The target is an SCP domain-containing protein from Diabrotica, and the binder is an 88-residue minibinder.

Target sequence: MNTSAKFLLLFLILHTVKTDDYCSFKCKKGIHTVCARKDVNCGPGPKCKNFKVMQLDDEDRQLVLDVHNKLRNRVATGQETIGPQPSATNMQAMSYNKELEYIAQCHTNECVYHHDTCRSTSQWSWVGQSIMLQQYKGMKIDTKRMINSTIYGWYSEVAKYDPSWVSKFDTHGRTVGHYTQIVWATTNHVGCSITFYDDDGWDTYYMACNYGPGGNIGQTPLYEQGAPASNCGALQGNAKYPGLCGPDSL
Starting binder sequence: KKKAPINLKRSYDEDDDGNGYPGFVVDEDMDDEDIQEGVEMIRENHPKDEDLEAFAKVFKKHLDVFDEEDQEILKGMFEVIEKYLEQQ

Computed backbone of the complex, before any changes:
């Protein structure tokens, strides 16, 4: 076997091992999404009709970040009057993570509206997830409209979140976990997916965002209350978002 | 005349049952019959009144995030939500 053939063979073996890496994840519940869907290479599930990946480009990914960081900064600087919500000392800026996006896309491509059971990465054993299903007849929805309407739809729960709950996460029987994940101080990475399919004559847009490290840890604070960015620890302040700590990058 | 039924659901992680926002009929110039059709689509989804109130309140506050076409869709959704809540 010549040198070029040996290199090609090693390259193929490494690709196979990467596929199996998700199957070796130790999940608290179920099987990792990429492993469970490896036989279809994260492609369309059997219930998908007129399937399309609405692939995010870098402009779309930047919009996901900007909407999250704008809303986190709004809360961190004490500007959110609807709840109202206290300012934060330690709200981190979010950066984009394409592995979180890939795992989210693998999940939404099933075309079944539910949470997967294991979406861990080597960086985070707990990865949070928010999902949204939007269905339309007689109009087409572009990716940017989906991103804005979905994230603001999740954030709208701020109107139901009592500020006294910030120090100790508990839903109190309300659907508020999308808001709390958006403003979870130590969550600093996000990746999102959008899958299009037909569901009983509805044009269906299935969006998920995966968060690392995941938030919504019961009985712990969403963030530390106090002066904006006054406790960033080892992180530098963010010049674009003055209430946030650390970098925001694609 | 564009009629655009819209159905929304949201969920976070396994503690959420996937209940969400209502289905809507949205048109540029909705008459009372169009609005009532939207109200009945909301009823079919069995939303909590507080979820609809939160949606309308926050989207009204942030309406300028959306382009002109989306703002018109959202305004139509607000009319349907307000009519539904009035009837409760």
């Amino acid at each position: 076997m010549n040198t070029s053939a040996k290199f090609l063979l090693l390259f193929l073996i490494l690709h196979t091992v990467k596929t199996d890496d998700y199957c070796s994840f130790k999940c608290k519940k179920g099987i990792h999404t990429v492993c469970a869907r490896k036989d279809v290479n994260c492609g369309p599930g059997p219930k998908c009709k007129n399937f399309k990946v609405m692939q995010l480009d870098d402009e779309d990914r930047q919009l996901v970040l900007d909407v999250h960081n704008k809303l986190r900064n709004r809360v961190a600087t004490g500007q959110e009057t609807i709840g109202p919500q206290p300012s934060a000392t330690n709200m981190q800026a979010m950066s984009y993570n394409k592995e979180l996006e890939y795992i989210a896309q693998c999940h939404t491509n099933e075309c079944v509206y539910h949470h997967d059971t294991c979406r861990s990465t080597s960086q985070w054993s707990w990865v949070g997830q928010s999902i949204m299903l939007q269905q339309y007849k007689g109009m087409k929805i572009d990716t940017k409209r989906m991103i804005n309407s979905t994230i603001y739809g999740w954030y709208s729960e701020v109107a139901k979140y009592d500020p006294s709950w910030v120090s100790k996460f508990d839903t109190h029987g309300r659907t508020v976990g999308h808001y709390t994940q958006i403003v979870w101080a130590t969550t600093n990475h996000v990746g999102c997916s959008i899958t299009f399919y037909d569901d009983d004559g509805w044009d269906t847009y299935y969006m998920a965002c995966n968060y690392g490290p995941g938030g919504n840890i019961g009985q712990t604070p969403l963030y530390e209350q106090g002066a904006p960015a006054s406790n960033c620890g080892a992180l530098q302040g963010n010049a674009k978002y003055p209430g946030l700590c650390g970098p925001d990058s694609l | 005349k564009k009629k655009a039924p819209i159905n929304l659901k949201r969920s976070y992680d396994e503690d959420d049952d996937g209940n969400g926002y209502p289905g809507f009929v949205v048109d540029e110039d909705m008459d009372d019959e169009d609005i009532q059709e939207g109200v009945e689509m909301i009823r079919e989804n069995h939303p909590k009144d507080e979820d609809l109130e939160a949606f309308a309140k926050v989207f009204k506050k942030h309406l300028d995030v959306f382009d002109e076409e989306d703002q018109e869709i959202l305004k139509g959704m607000f009319e349907v939500i307000e009519k539904y809540l009035e009837q409760q």

Structures and outcomes here are all computed: a model's score for the predicted interface, not a laboratory assay, decides how each variant fares.

Q: The starting sequence is the first working design. In its strand 2, Tyr21 hydrogen-bonds through its side chain to the target's Gly153 backbone and also bonds to Ser156. In a loop, Phe66 rests against the target's Asn148, Ser149 and Tyr152, and neighbouring Asp67 lies near Arg145 with only slight contact. Is the Y21S, F66V, D67R variant predicted to be the better binder here?

A: No, predicted much worse, so the working design stays as it is. The model finds no reliable placement for the variant, leaving no new contacts to read. One likely factor is charge, since Arg67 would bring a second positive group towards the target's Arg145.

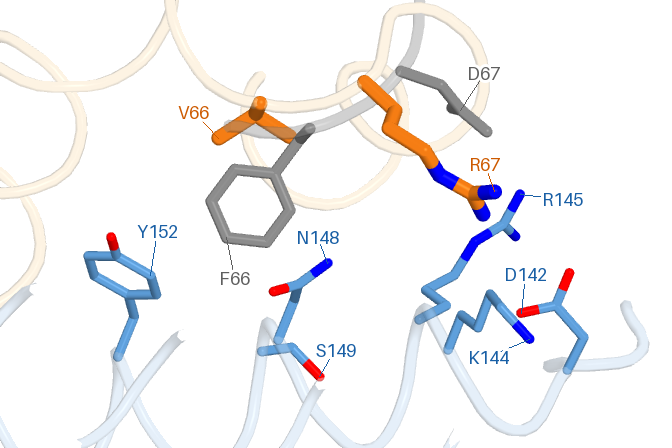
Close-up of F66V and D67R near the target's Arg145, Asn148, Ser149 and Tyr152, with the old side chains gray, the new ones orange and the target's residues blue. Here and below, any dashes link polar atoms that lie close in one sampled model; a bond that most other predictions lack is treated as absent in the text.

Q: Leu8, in strand 1, sits against the target's Gln134. Lys48, in a loop, only grazes Gly173. Glu50, in helix 2, lies against Lys160 and forms a salt bridge with Arg174. Please excuse the basic question, but what does L8P, K48F, E50D do to predicted affinity for the target?

A: Reduces it, by a large margin, and the working design is unchanged. The pose shifts: Pro8 has only slight contact with the target's Thr171, Phe48 has no steady contact, and Asp50 keeps Lys160 but not the salt bridge. Binder Pro5 also loses its backbone pairing with the target's Lys137. Proline often disrupts strands, which may contribute.

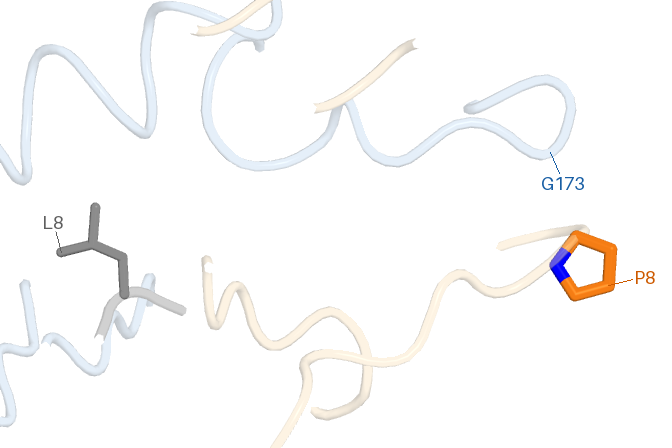
Close-up of L8P, with the target's Gly173 drawn.

Q: Arg10, in strand 1, touches the target's Met132, Trp154 and His178, pairs with Glu157, and sits near the like-charged Lys160; its backbone bonds to Tyr113. Asp13, in the next loop, forms a salt bridge with Arg119, touches Trp126, and makes backbone hydrogen bonds to His115 and Gln129. Phe66 is as before. Would R10N, D13L, F66Q hurt how this binder is predicted to stick to the target?

A: Yes, it's predicted to hurt, and badly. The working design stays put. No trustworthy pose emerges, so the new contacts are unknown. Plausibly, uncharged Leu13 gives up the attraction to the target's Arg119, but the three mutations can't be separated.

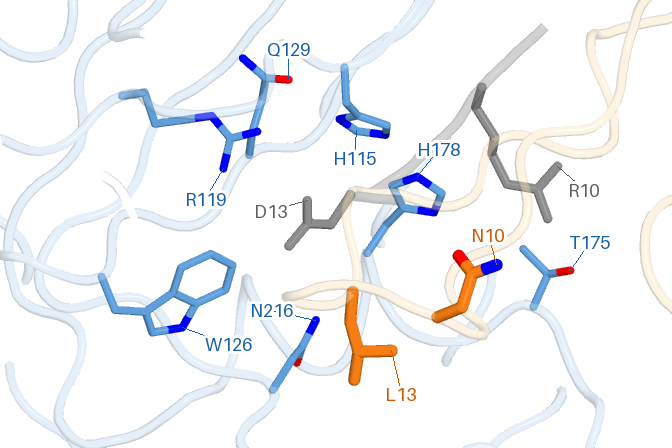
Close-up of R10N and D13L, with the target's His115, Arg119, Trp126 and His178 among the residues drawn.

Q: Asp16, in a loop, has slight contact with the target's Thr175 and His178. Asp51, in helix 2, forms a salt bridge with Lys160, and Ala54, further along that helix, rests against the same lysine. Is the D16Y, D51N, A54V variant predicted to be the better binder here?

A: No, predicted much worse, and it is not carried forward. The model cannot place it with confidence. A reasonable inference is that neutral Asn51 loses the charge attraction to the target's Lys160.

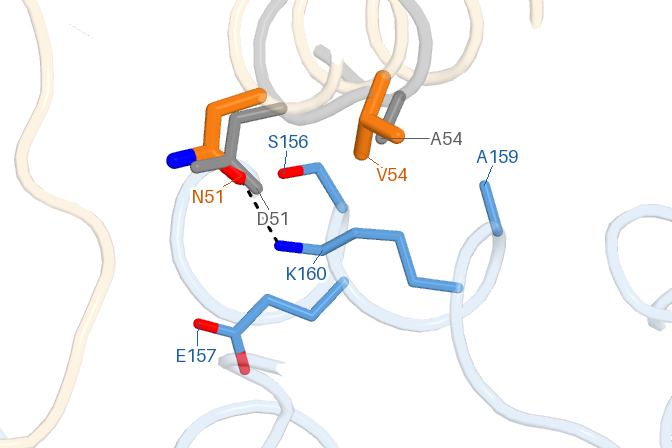
Close-up of D51N and A54V, with the target's Ser156, Glu157, Ala159 and Lys160 drawn.

Q: Tyr12, in the loop after strand 1, sits against the target's Gly177 and His178, while its backbone bonds to His115 and His178. Phe59, in helix 2, rests against Ser149, Tyr152 and Gly153. Asp70, in helix 3, contacts Arg145 and forms a salt bridge with it. What does Y12H, F59D, D70T do to the binder's predicted affinity?

A: Reduces it strongly, so the working design remains the starting one. Again there is no dependable pose. Asp59 would put a charge where an aromatic ring met the target's Tyr152, a likely cost, though the other two mutations may matter as well.

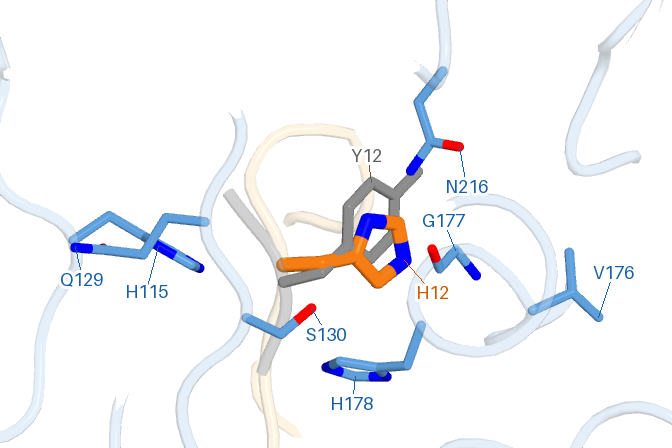
Close-up of Y12H, with the target's His115, Gln129, Gly177 and His178 among the residues drawn.

Q: Val58, in helix 2, touches the target's Ile82 and Ser156. Its neighbour Phe59 and the loop's Phe66 keep the contacts already described. Would V58H, F59I, F66Y hurt the predicted grip on the target?

A: Yes, a large loss is predicted, and the variant is dropped. Its placement is too uncertain to interpret. His58 is more polar than valine beside the target's Ile82, which may count against it. Tyr66 keeps an aromatic ring, yet that does not rescue the combination.

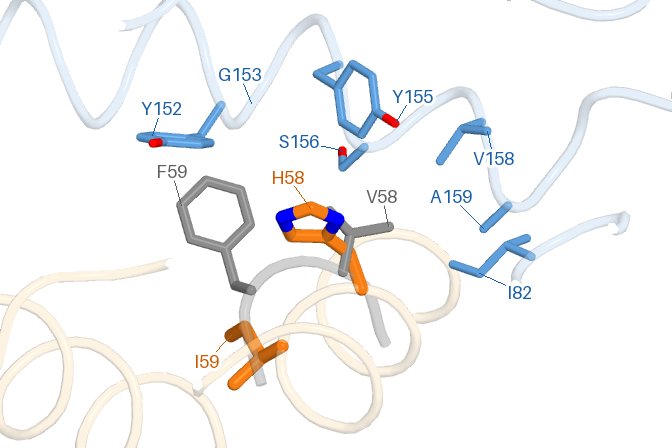
Close-up of V58H and F59I, with the target's Ile82, Tyr152, Gly153 and Ser156 among the residues drawn.

Q: Pro5, in strand 1, pairs backbone to backbone with the target's Lys137 and rests against Lys137 and Trp202. Met41, in helix 1, has no steady target contact. Phe66 still sits against Asn148, Ser149 and Tyr152. Is the P5Y, M41A, F66Q variant predicted to be the better binder?

A: No, predicted much worse; the working design is unchanged. Tyr5 is left with slight contact to the target's Gln135, Ala41 touches nothing steadily, and Gln66 only brushes Asn148 and Tyr152. Binder Lys61 gains a hydrogen bond to Thr81, but that doesn't offset the loss. Gln66 probably suffers from lacking phenylalanine's nonpolar ring.

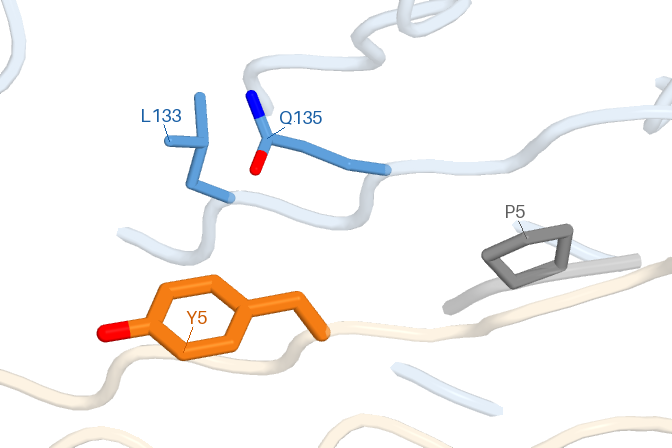
Close-up of P5Y, with the target's Leu133 and Gln135 drawn.

Q: Asn7, in strand 1, pairs through its backbone with the target's Gln135, has a further hydrogen bond to that residue, and touches Trp202. Lys61, in helix 2, lies against Ile82 but close to the like-charged Arg74. Asp70, in helix 3, has its salt bridge with Arg145. What does N7L, K61E, D70E do to predicted affinity?

A: Raises it, a clear predicted gain, and this variant becomes the working design. Leu7 keeps the backbone pairing and rests against the target's Gln135. Glu61 now forms a salt bridge with Arg74, and Glu70 keeps the one with Arg145. Turning repulsion into attraction at position 61 is a likely contributor, though no variant isolates it.

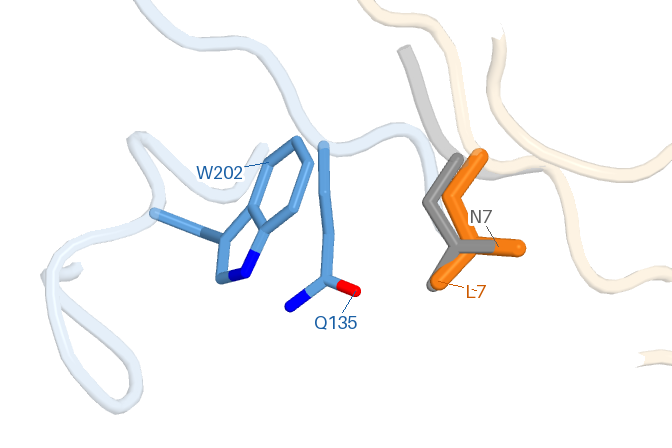
Close-up of N7L, with the target's Gln135 and Trp202 drawn.

Q: In the new working design, Leu7 pairs with and rests against the target's Gln135. Asp13 bonds through its backbone to His115 and touches Trp126, and Val58 contacts Ile82 and Ser156. Would L7Q, D13K, V58N hurt how the binder is predicted to hold on?

A: Yes, severely, according to the prediction, so the working design keeps Leu7, Asp13 and Val58. No credible pose is available for comparison. Replacing nonpolar valine with polar asparagine beside the target's Ile82 may be part of the cost.

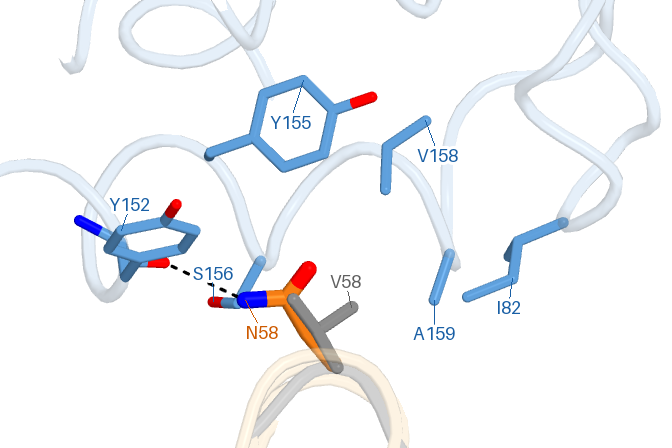
Close-up of V58N, with the target's Ile82, Tyr152, Tyr155 and Ser156 among the residues drawn.

Q: Pro5 now touches the target's Lys137 and Trp202 without the backbone pairing. Ile6, beside it in strand 1, sits against Tyr136. Glu69, in helix 3, forms a salt bridge with Arg145. Is the P5K, I6L, E69A variant predicted to be the better binder here?

A: No, predicted comparable, and it is not carried forward. Lys5 regains the backbone pairing with the target's Lys137 and still touches Trp202. Leu6 stays on Tyr136, but Ala69 loses the salt bridge. Gains and losses may simply balance, as leucine and isoleucine are alike in size and polarity.

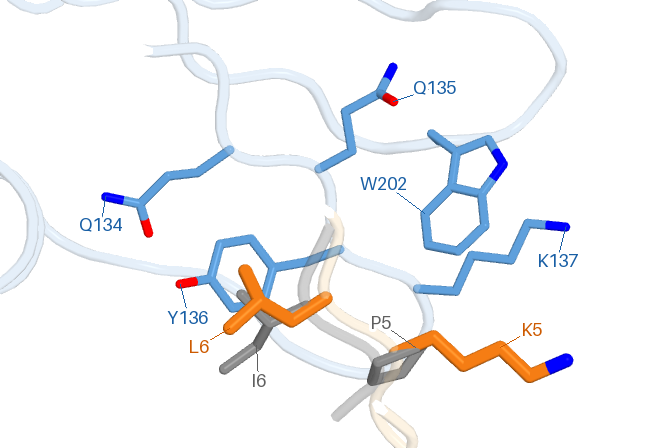
Close-up of P5K and I6L, with the target's Gln134, Gln135, Tyr136, Lys137 and Trp202 drawn.

Q: Arg10 still pairs with the target's Glu157, touches Met132, Trp154 and His178, and lies near Lys160; its side chain also bonds to the Gly153 backbone, and its own backbone bonds to Tyr113. Met41, in helix 1, and His46, in a loop, have no steady target contact. What does R10P, M41F, H46K do to predicted affinity?

A: Raises it, again a clear predicted gain, and this becomes the working design. Pro10 keeps only the target's Met132, and Lys46 still touches nothing steadily. Phe41, however, reaches Trp202, as does Leu7, and Pro5 recovers its backbone pairing with Lys137. The new aromatic contact at Trp202 may outweigh what Arg10 gave up.

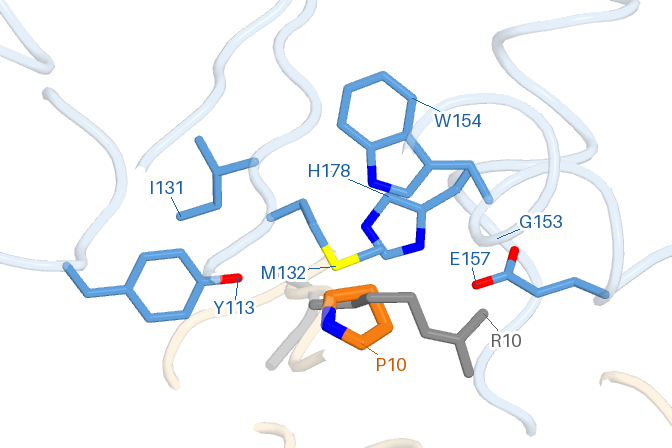
Close-up of R10P, with the target's Tyr113, Met132, Trp154, Glu157 and His178 among the residues drawn.

Q: Ala4, at the start of strand 1, has slight contact with the target's Lys137 and Met139. In helix 2, Glu50 contacts Lys160 and forms a salt bridge with Arg174, while Asp51 forms one with Lys160. Would A4G, E50D, D51E hurt predicted binding?

A: Yes, by a wide margin, so the working design stands. Glu51 keeps its salt bridge, but Asp50 loses the one to the target's Arg174 and only skims Lys160. Aspartate is shorter than glutamate, which may leave it out of reach. Gly4 has slight contact with Lys137 alone.

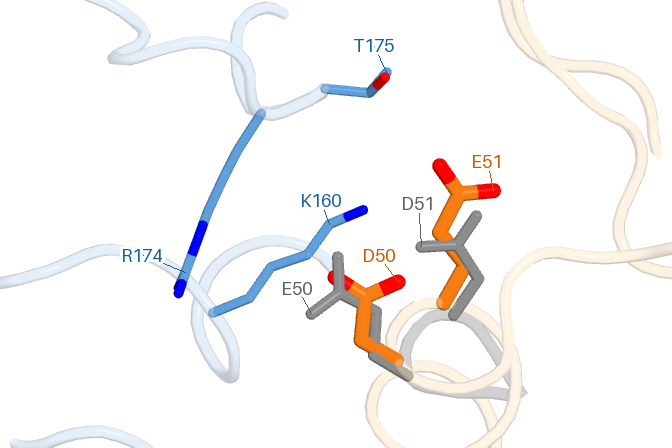
Close-up of E50D and D51E, with the target's Lys160, Arg174 and Thr175 drawn.

Q: Ile6 sits against the target's Tyr136. Lys9, also in strand 1, pairs through its backbone with Leu133 and Tyr113, rests against Leu133, and hydrogen-bonds to Gln135. Glu70, in helix 3, forms a salt bridge with Arg145. Is the I6V, K9L, E70V variant predicted to be the better binder?

A: No, predicted worse, and the working design is kept. Val6 and Leu9 retain only slight contacts, and nearby Pro5 loses its hold on the target's Lys137 and Trp202. Val70 still touches Arg145 but, being uncharged, can't form the salt bridge, a probable part of the loss.

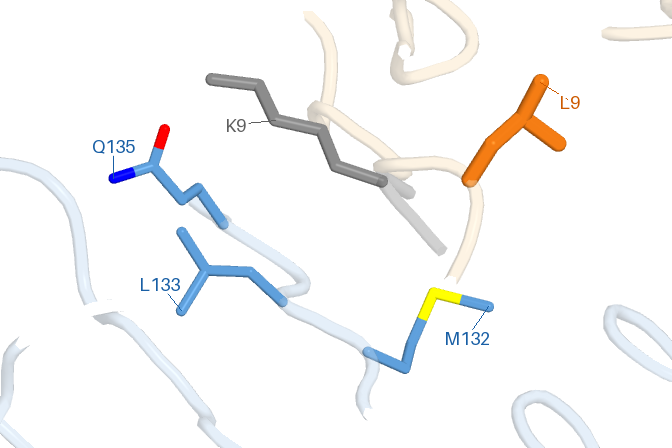
Close-up of K9L, with the target's Met132, Leu133 and Gln135 drawn.

Q: Pro10 rests against the target's Met132. Asp16 has slight contact with Thr175, and Tyr21, in strand 2, hydrogen-bonds to Ser156. What does P10V, D16E, Y21E do to predicted affinity?

A: Reduces it greatly; nothing is carried forward. Val10 keeps the target's Met132, but Glu16 and Glu21 have no steady contact, and the backbone pairings of binder Pro5 and Leu7 disappear. Losing tyrosine's aromatic ring and its bond to Ser156 is a plausible cause.

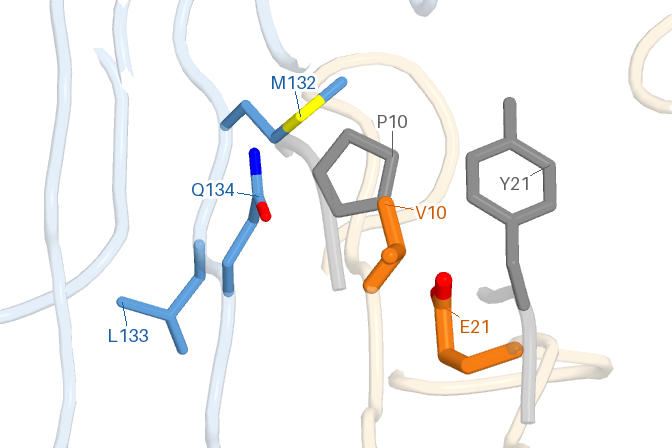
Close-up of P10V and Y21E, with the target's Met132, Leu133 and Gln134 drawn.

Q: Ala4 still has slight contact with the target's Lys137 and Met139. Val58, in helix 2, touches Ser156, and Asp67, in the loop before helix 3, now forms a salt bridge with Arg145. Would A4E, V58Y, D67Y hurt how this binder is predicted to stick?

A: Yes, it's predicted to hurt a great deal, and the working design is unchanged. Yet Glu4 rests against the target's Met139, and Tyr58 touches Ile82, Tyr152, Tyr155, Ser156 and Val158. Tyr67 swaps its salt bridge for contact and a hydrogen bond with Asp142. The added contacts don't explain the result; tyrosine's bulk at position 58 may carry a cost they don't show.

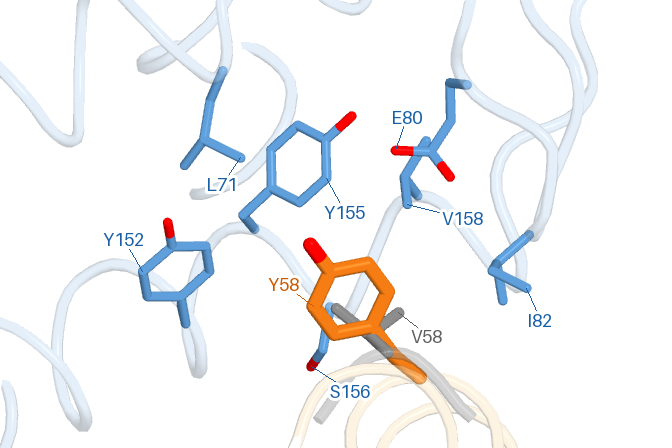
Close-up of V58Y, with the target's Ile82, Tyr152, Tyr155, Ser156 and Val158 among the residues drawn.

Q: Three strand 1 residues are involved: Ile6 against the target's Tyr136, Leu8 against Gln134, and Pro10 against Met132. Is the I6Q, L8Y, P10R variant predicted to be the better binder here?

A: No, predicted worse, so it is not adopted. Gln6 and Tyr8 make only slight contacts, and Arg10 bonds through its backbone to the target's Tyr113 without regaining the salt bridge to Glu157. Pro5 also loses its pairing with Lys137. Polar Gln6 is probably a poorer match for Tyr136 than isoleucine.

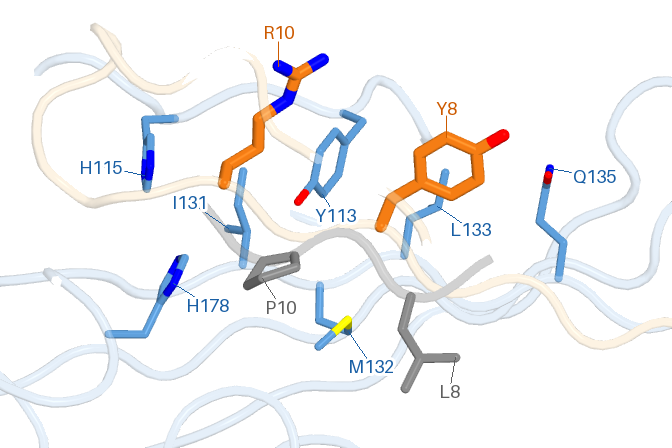
Close-up of L8Y and P10R, with the target's Tyr113, Met132, Leu133, Gln135 and His178 among the residues drawn.

The best design overall is therefore the R10P, M41F, H46K variant, built on N7L, K61E, D70E. It is predicted to be far better than the starting binder.

Best binder sequence: KKKAPILLKPSYDEDDDGNGYPGFVVDEDMDDEDIQEGVEFIRENKPKDEDLEAFAKVFKEHLDVFDEEEQEILKGMFEVIEKYLEQQ

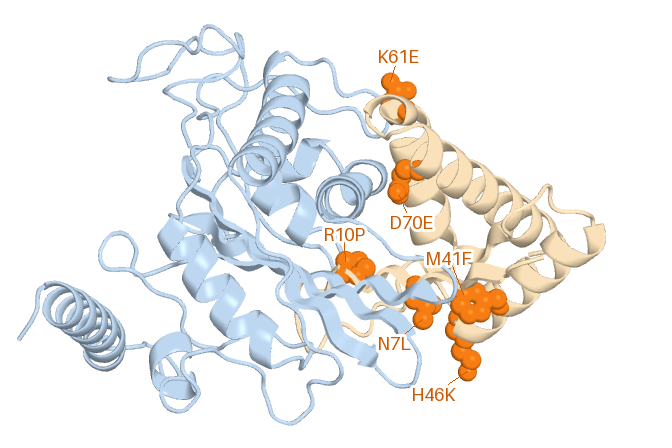
The whole final complex, with the target pale blue, the binder pale orange and the side chains that differ from the start shown as orange spheres.

What does this target want from a binder? The predictions favor a first strand whose backbone pairs with the target's strand from Ile131 to Lys137, through binder positions 5, 7, 9 and 11. Along it, nonpolar residues suit positions 6, 7 and 8, and proline at 10 belongs to the best design. Lysine at 5 and leucine at 6 appear tolerable. Phe41 adds an aromatic contact at the target's Trp202.

In helix 2 and the loop after it, keep Val58, Phe59 and Phe66 facing the target's surface around Ile82, Tyr152 and Ser156. Every variant that changes any of them is predicted much worse, even with tyrosine at 58 or 66. Tyr21 likewise looks worth keeping.

Acidic side chains suit the target's positive patches: Glu50 and Asp51 for Arg174 and Lys160, Glu61 for Arg74, and Asp67 and Glu70 for Arg145. Glu69 seems more dispensable. Avoid shortening Glu50, placing positive charge near Arg74 or Arg145, or trading the helix's nonpolar contacts for polar ones. Because mutations were always tested in threes, these remain leanings about each position, not proofs.